# Fitting a helical minibinder to a bacterial PIN domain

A tryptophan sits on a helix of the target, a bacterial PIN domain-containing protein, offering both a broad aromatic face and a hydrogen-bond donor. Around it lies a largely hydrophobic patch with a few acidic residues, which an 82-residue minibinder covers mainly with its first and third helices.

Target sequence: MNILLDTHVFIWSTGNPQRLSQKVTDLLTDTSNTWMLSIASVWEMQIKLQLGKLNLNSKLPDLIENQQRVNNLQILPVELTHIYALNNLPSHHKDPFDRLLIVQAIVEQIQLASIDEIFDNYPIQRLW

Starting binder sequence: GDDDEEAEAEADRERREFMEKGFVLMAQMAEKGPELTKEDAKEAHREFVAFVDENGTNEELANAFKNTAGSFFMMMYELMKQ

All structures and changes in binding described here come from computation, and no measurement has confirmed them. Every mutation is in the binder, and each variant is compared with the reference, meaning the best design up to that point.

## 1. E31M+F65W

The binder's Glu31, in helix 1, rests on the target's Leu80, and its Phe65, in helix 3, on the target's Ile47. Is E31M+F65W tolerated without loss of affinity?

No, predicted affinity falls sharply. Met31 keeps the same partner, while Trp65 touches the target's Trp43, Ile47 and Phe97. The larger ring may crowd the interface, but neither mutation can be blamed alone.

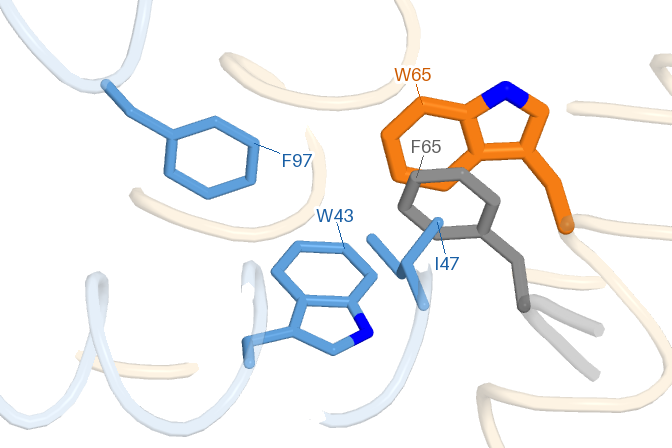
F65W beside the target's Trp43, Ile47 and Phe97, with the old side chain gray, the new one orange and target residues blue. The close-ups each come from a single predicted structure, whose polar contacts are dashed; a bond that most other predictions lack is treated as absent in the text.

## 2. Q28N

Gln28, in the binder's first helix, has no lasting contact with the target. If we make Q28N, do we lose affinity?

Yes, computed affinity falls. Asn28 only grazes the target's Leu80, so a likelier cause is that asparagine suits a helix less well than glutamine does.

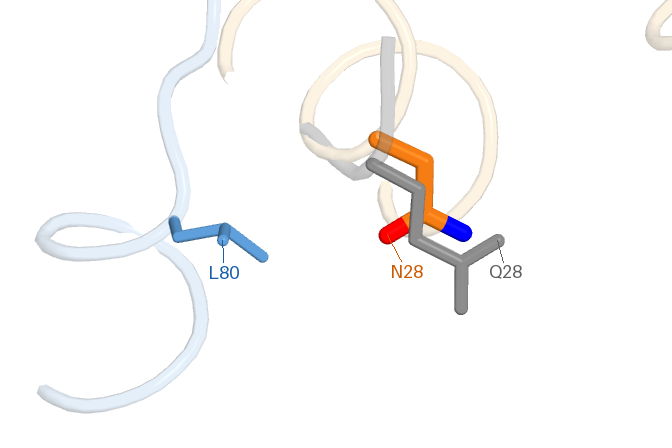
Q28N near the target's Leu80.

## 3. A27I

The binder's Ala27, also in helix 1, lies against the target's Glu79 and Leu80. Would you expect A27I to make a better or a worse binder?

A much worse one, by prediction. The variant cannot be placed reliably on the target, so its contacts are unknown. A branched side chain may be too bulky where a methyl group fits.

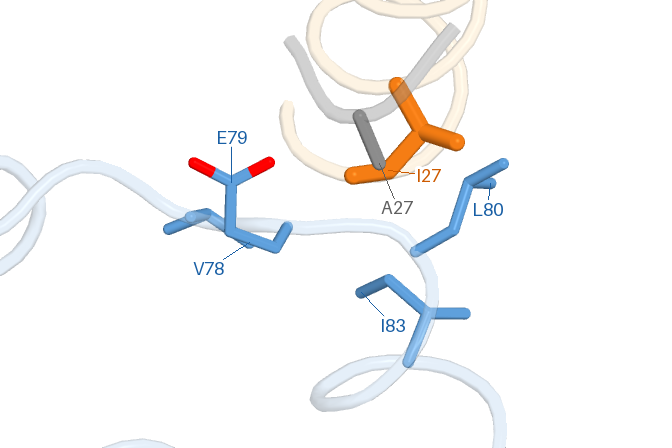
A27I with the target's Val78, Glu79, Leu80 and Ile83.

## 4. M26D

Next door, the binder's Met26 nestles among the target's Ile39, Trp43 and Val78. Which direction does binding move with M26D?

Steeply downward in the prediction, and again no trustworthy bound arrangement emerges. Aspartate would probably give up hydrophobic packing and bury a charge among nonpolar groups.

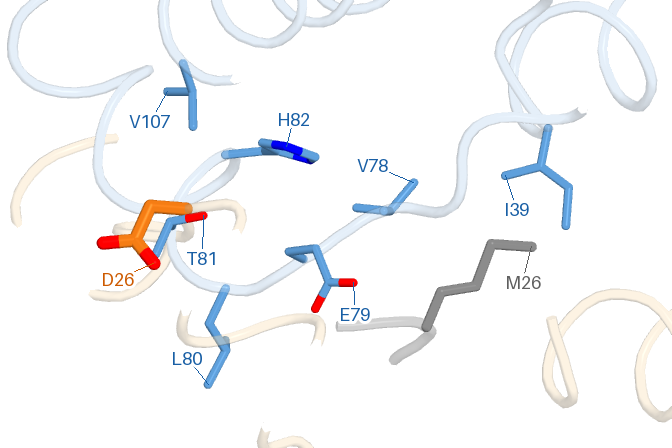
M26D laid onto the reference's pose, near target residues including Ile39, Val78 and Glu79.

## 5. A27L

We return to the binder's Ala27, tucked against the target's Glu79 and Leu80. Can the A27L variant out-bind the reference?

No, it is predicted to fall far short. Leu27 reaches the target's Leu80 and Ile83, but the binder's Met26 loses the target's Trp43, and its Phe72 loses the target's Gln46. Leucine is comfortable in helices, so size is the likely problem it shares with isoleucine.

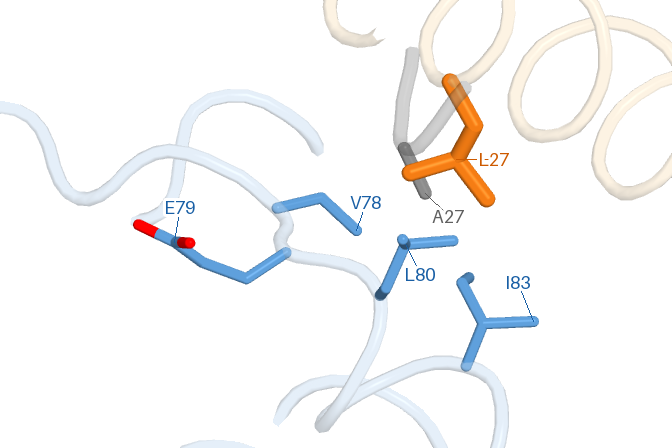
A27L with the target's Val78, Glu79, Leu80 and Ile83.

## 6. T57S

Thr57 sits in a binder loop and makes no stable contact with the target. Is T57S an upgrade?

Yes, a predicted upgrade, and this variant becomes the reference. Ser57 also stays clear of the target, so the contacts do not explain the gain.

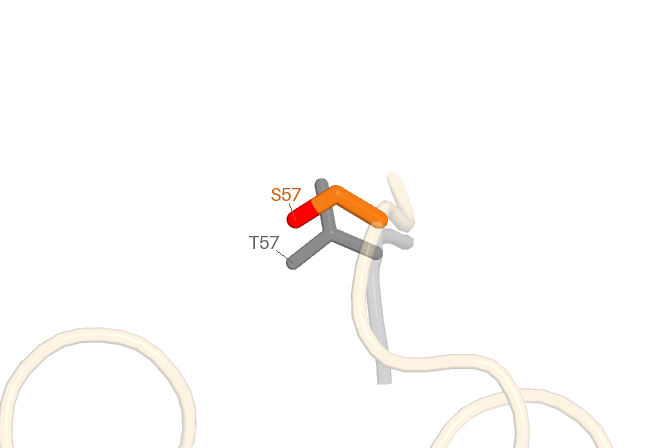
T57S, with no target residue close enough to draw.

## 7. R15V

Arg15, in the binder's first helix, forms a salt bridge with the target's Asp95. Is R15V tolerated without loss of affinity?

No, modelled affinity drops. Val15 leans on the target's Pro96, and the binder's Thr68 loses touch with the target's Gln50. A small nonpolar contact seems a poor substitute for the charge pair.

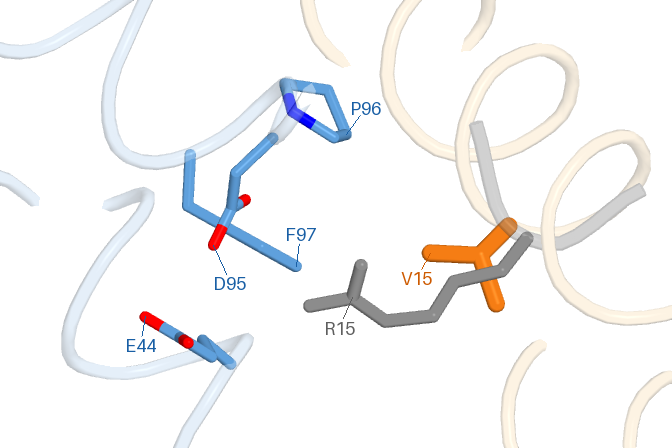
R15V with the target's Glu44, Asp95, Pro96 and Phe97.

## 8. Q82L

The binder's last residue, Gln82, just brushes the target's Gln68. If we make Q82L, do we lose affinity?

Yes, and the predicted loss is large. Leu82 finds no consistent partner on the target. An exposed hydrophobic side chain may be unfavorable, but the contacts cannot account for so big a change.

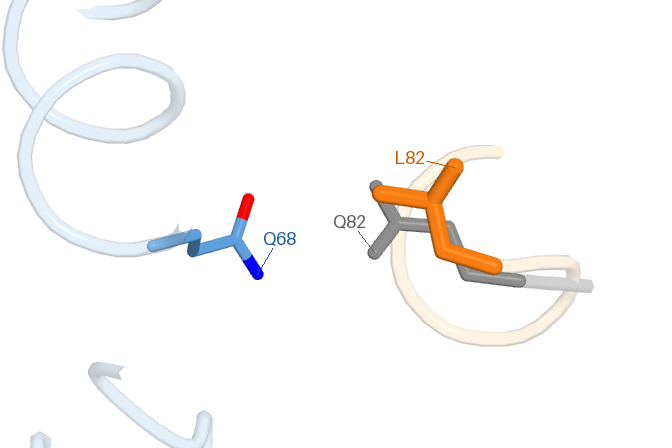
Q82L near the target's Gln68.

## 9. M76Q

In the reference, Met76 on the binder's third helix touches the target's Ile39. Does M76Q turn this into a better or a worse binder?

A better one, as computed, and the mutation joins T57S in the reference. Gln76 lies against the target's Pro77 and hydrogen-bonds to the backbone of its Val78, although the binder's Ala27 parts from the target's Glu79. Glutamine has a reach similar to methionine's, and its amide probably helps by satisfying a polar backbone group.

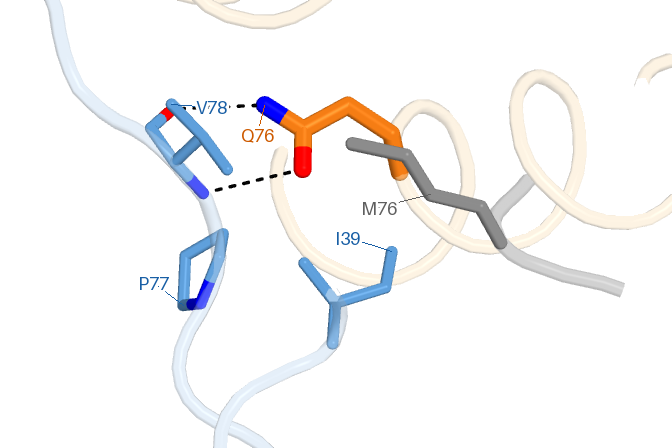
M76Q with the target's Ile39, Pro77 and Val78.

## 10. A27Y+L79M

The binder's Ala27 now meets the target's Leu80 and Ile83, while its Leu79, in helix 3, covers the target's Ile75 and Pro77. Which direction does binding move with A27Y+L79M?

Far downward, by prediction. Both positions keep their partners and Tyr27 adds the target's Tyr84, but the binder's Gln76 and Met80 lose their packing against the target's Pro77. Bulk at position 27 is the natural suspect, though L79M is not tested separately.

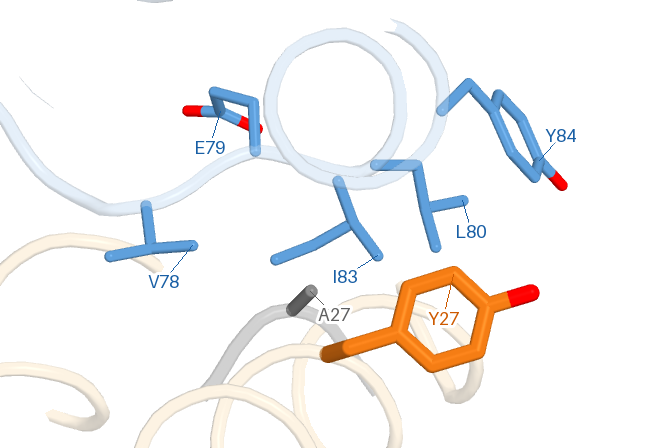
A27Y with target residues including Leu80, Ile83 and Tyr84.

## 11. F23L+F65L

Phe23, in the binder's first helix, fits among the target's Ala40, Pro96, Phe97 and Leu100, and the binder's Phe65 meets the target's Trp43 and Ile47. Is F23L+F65L tolerated without loss of affinity?

Yes, predicted affinity is about unchanged, and the reference stands. Leu23 retains only the target's Leu100 and Leu65 only its Ile47, while the binder's Arg16 picks up the target's Asp95. Hydrophobic character may matter more here than aromatic rings.

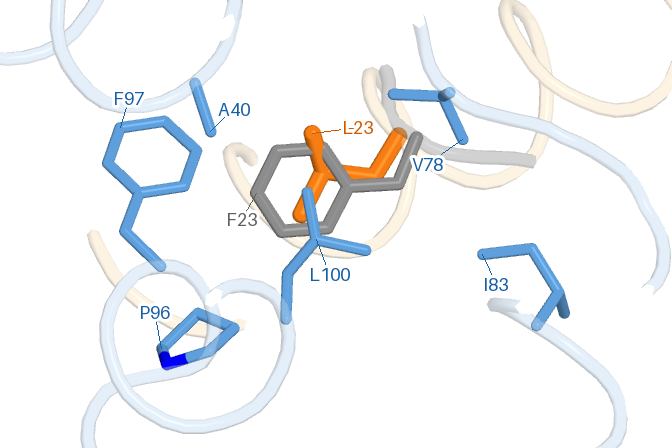
F23L with target residues including Ala40, Pro96, Phe97 and Leu100.

## 12. M75L

Met75, in the binder's third helix, presses against the target's Ile39. If we make M75L, do we lose affinity?

No, computed affinity holds about level, and the reference keeps methionine. Leu75 makes the same contact, suggesting that either nonpolar side chain serves.

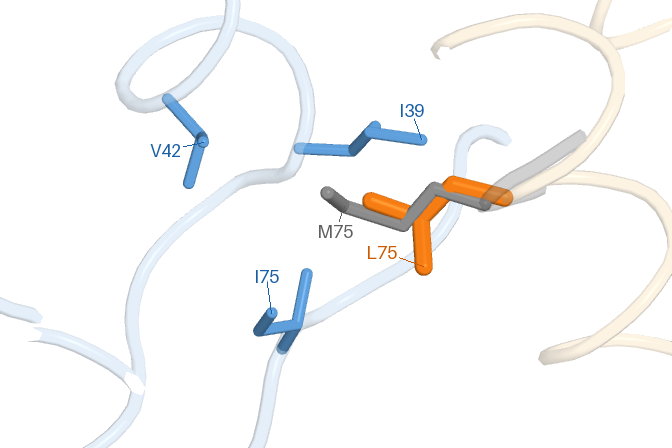
M75L with the target's Ile39, Val42 and Ile75.

## 13. E14Q+M19A

In the binder's first helix, Glu14 has no regular target partner, while Met19 touches the target's Trp43 and Pro96. Would you judge the E14Q+M19A variant a better or a worse binder?

It is predicted to be better, and both mutations are carried forward. Gln14 stays off the target, and Ala19 sits against the target's Pro96 and Phe97. The binder's Arg15 gains a salt bridge to the target's Glu44, and its Glu20 and Phe23 reach the target's Leu86 and Trp43, respectively. The smaller alanine may let the helix settle closer, though this variant cannot separate the two mutations.

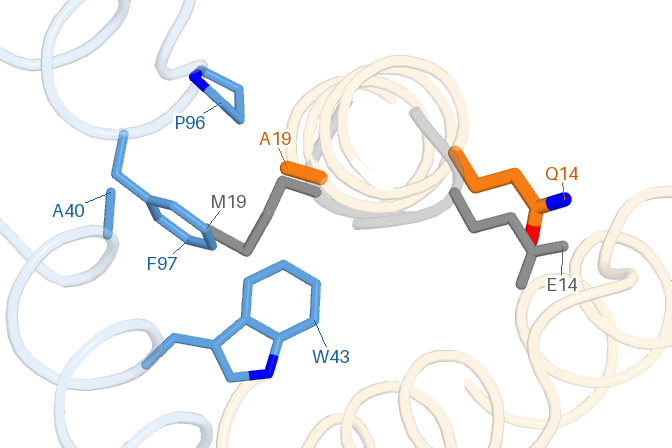
E14Q+M19A with the target's Ala40, Trp43, Pro96 and Phe97.

## 14. Q14E+S57T

Neither Gln14 nor Ser57 of the binder holds a contact with the target. Can Q14E+S57T, which restores both starting residues, out-bind the reference?

No, the prediction is roughly a tie, so the reference is unchanged. Neither restored residue engages the target, though the binder's Arg15 comes near the target's similarly charged Lys48. The tie hints that M19A drives the previous gain, and that serine at position 57 is not essential in this setting.

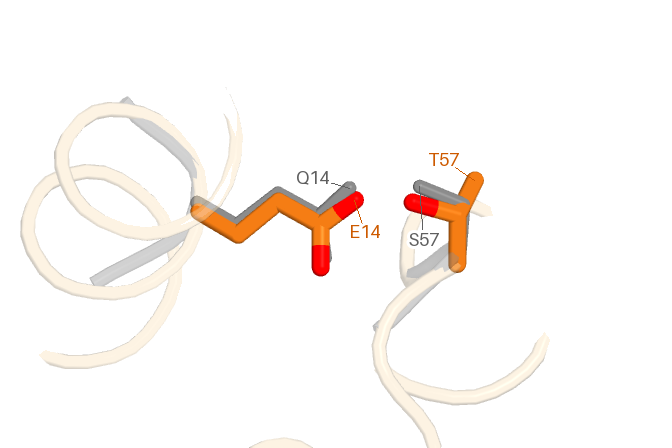
Q14E+S57T, with no target residue near enough to show.

## 15. M80N

Met80, near the end of the binder's third helix, lies on the target's Pro77. Which direction does binding move with M80N?

Predicted binding stays essentially flat, and the mutation is not kept. Asn80 only skims the target's Pro77 and Glu79, so the methionine's contact probably contributes little.

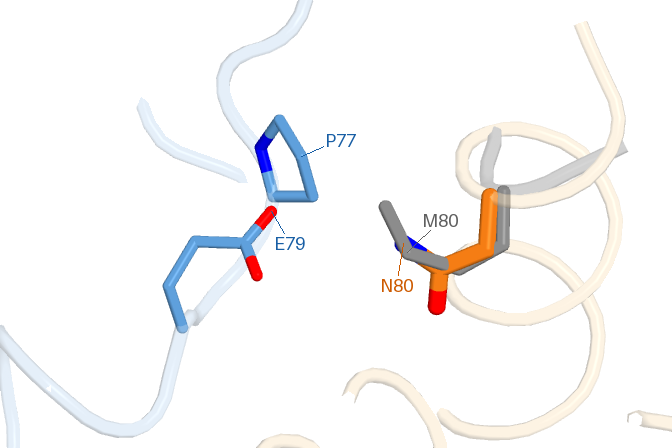
M80N with the target's Pro77 and Glu79.

## 16. L61K

Early in the same helix, the binder's Leu61 makes glancing contact with the target's Leu51. Is L61K an upgrade?

No, it is more of a sidegrade in the prediction, and leucine stays. Lys61 settles against the target's Leu51 but brings its positive charge near the target's Lys53, so packing and repulsion may cancel.

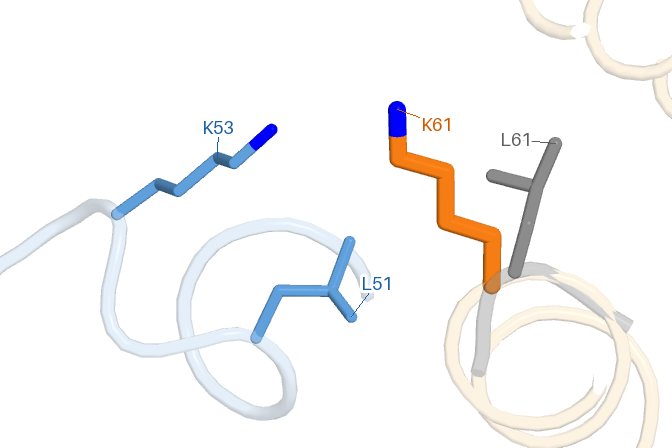
L61K with the target's Leu51 and Lys53.

## 17. G22I

Gly22, in the binder's first helix, lies just within reach of the target's Trp43. Is G22I tolerated without loss of affinity?

No, modelled affinity drops heavily. Ile22 does contact that tryptophan, but the binder's Glu20, Val24 and Ala27 lose the target's Leu86, Ile83 and Glu79, respectively. The added bulk appears to wedge helix 1 away.

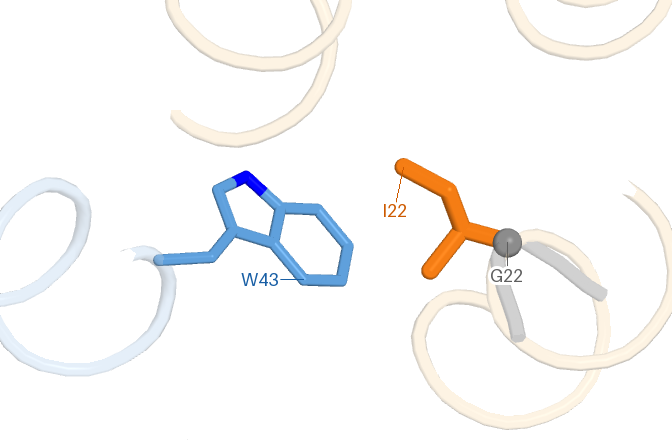
G22I beside the target's Trp43.

## The best design

The best design is variant 13, which carries E14Q+M19A+T57S+M76Q. It is predicted to bind far better than the start, and its interface is modelled with confidence.

Final binder sequence: GDDDEEAEAEADRQRREFAEKGFVLMAQMAEKGPELTKEDAKEAHREFVAFVDENGSNEELANAFKNTAGSFFMMQYELMKQ

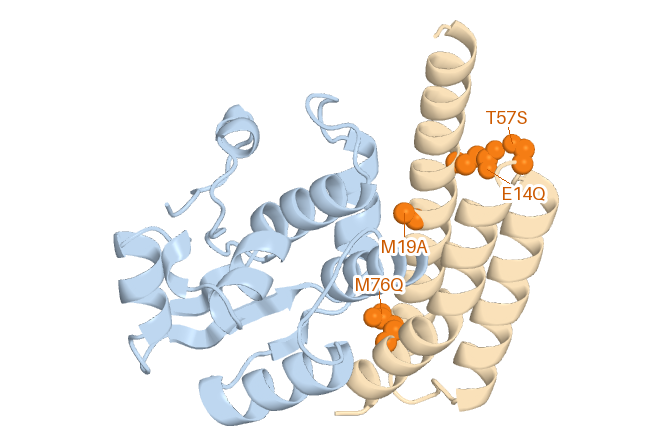
The final complex, with the target pale blue, the binder pale orange and the side chains that differ from the start as orange spheres.

## What this target wants from a binder

The predictions favor a hydrophobic cradle for the target's Trp43, built from the binder's Phe23, Met26, Phe48, Phe65, Ala69 and Phe72, with a hydrogen bond from its Thr68. Leucine appears acceptable at binder positions 23 and 65 together, and at 75.

They also favor small residues where helix 1 approaches the target: Gly22, Ala27 and probably Ala19. Polar side chains seem to help where they have a partner, as the binder's Arg15 does in the target's Glu44 and Asp95, and its Gln76 does in the backbone of the target's Val78.

In the binder, the predictions argue against bulk at 22 or 27, aspartate at 26 and trading Arg15 for valine. They also disfavor asparagine at 28 and leucine at 82, for reasons the contacts leave open. A new contact is worth weighing against what it costs elsewhere on the interface.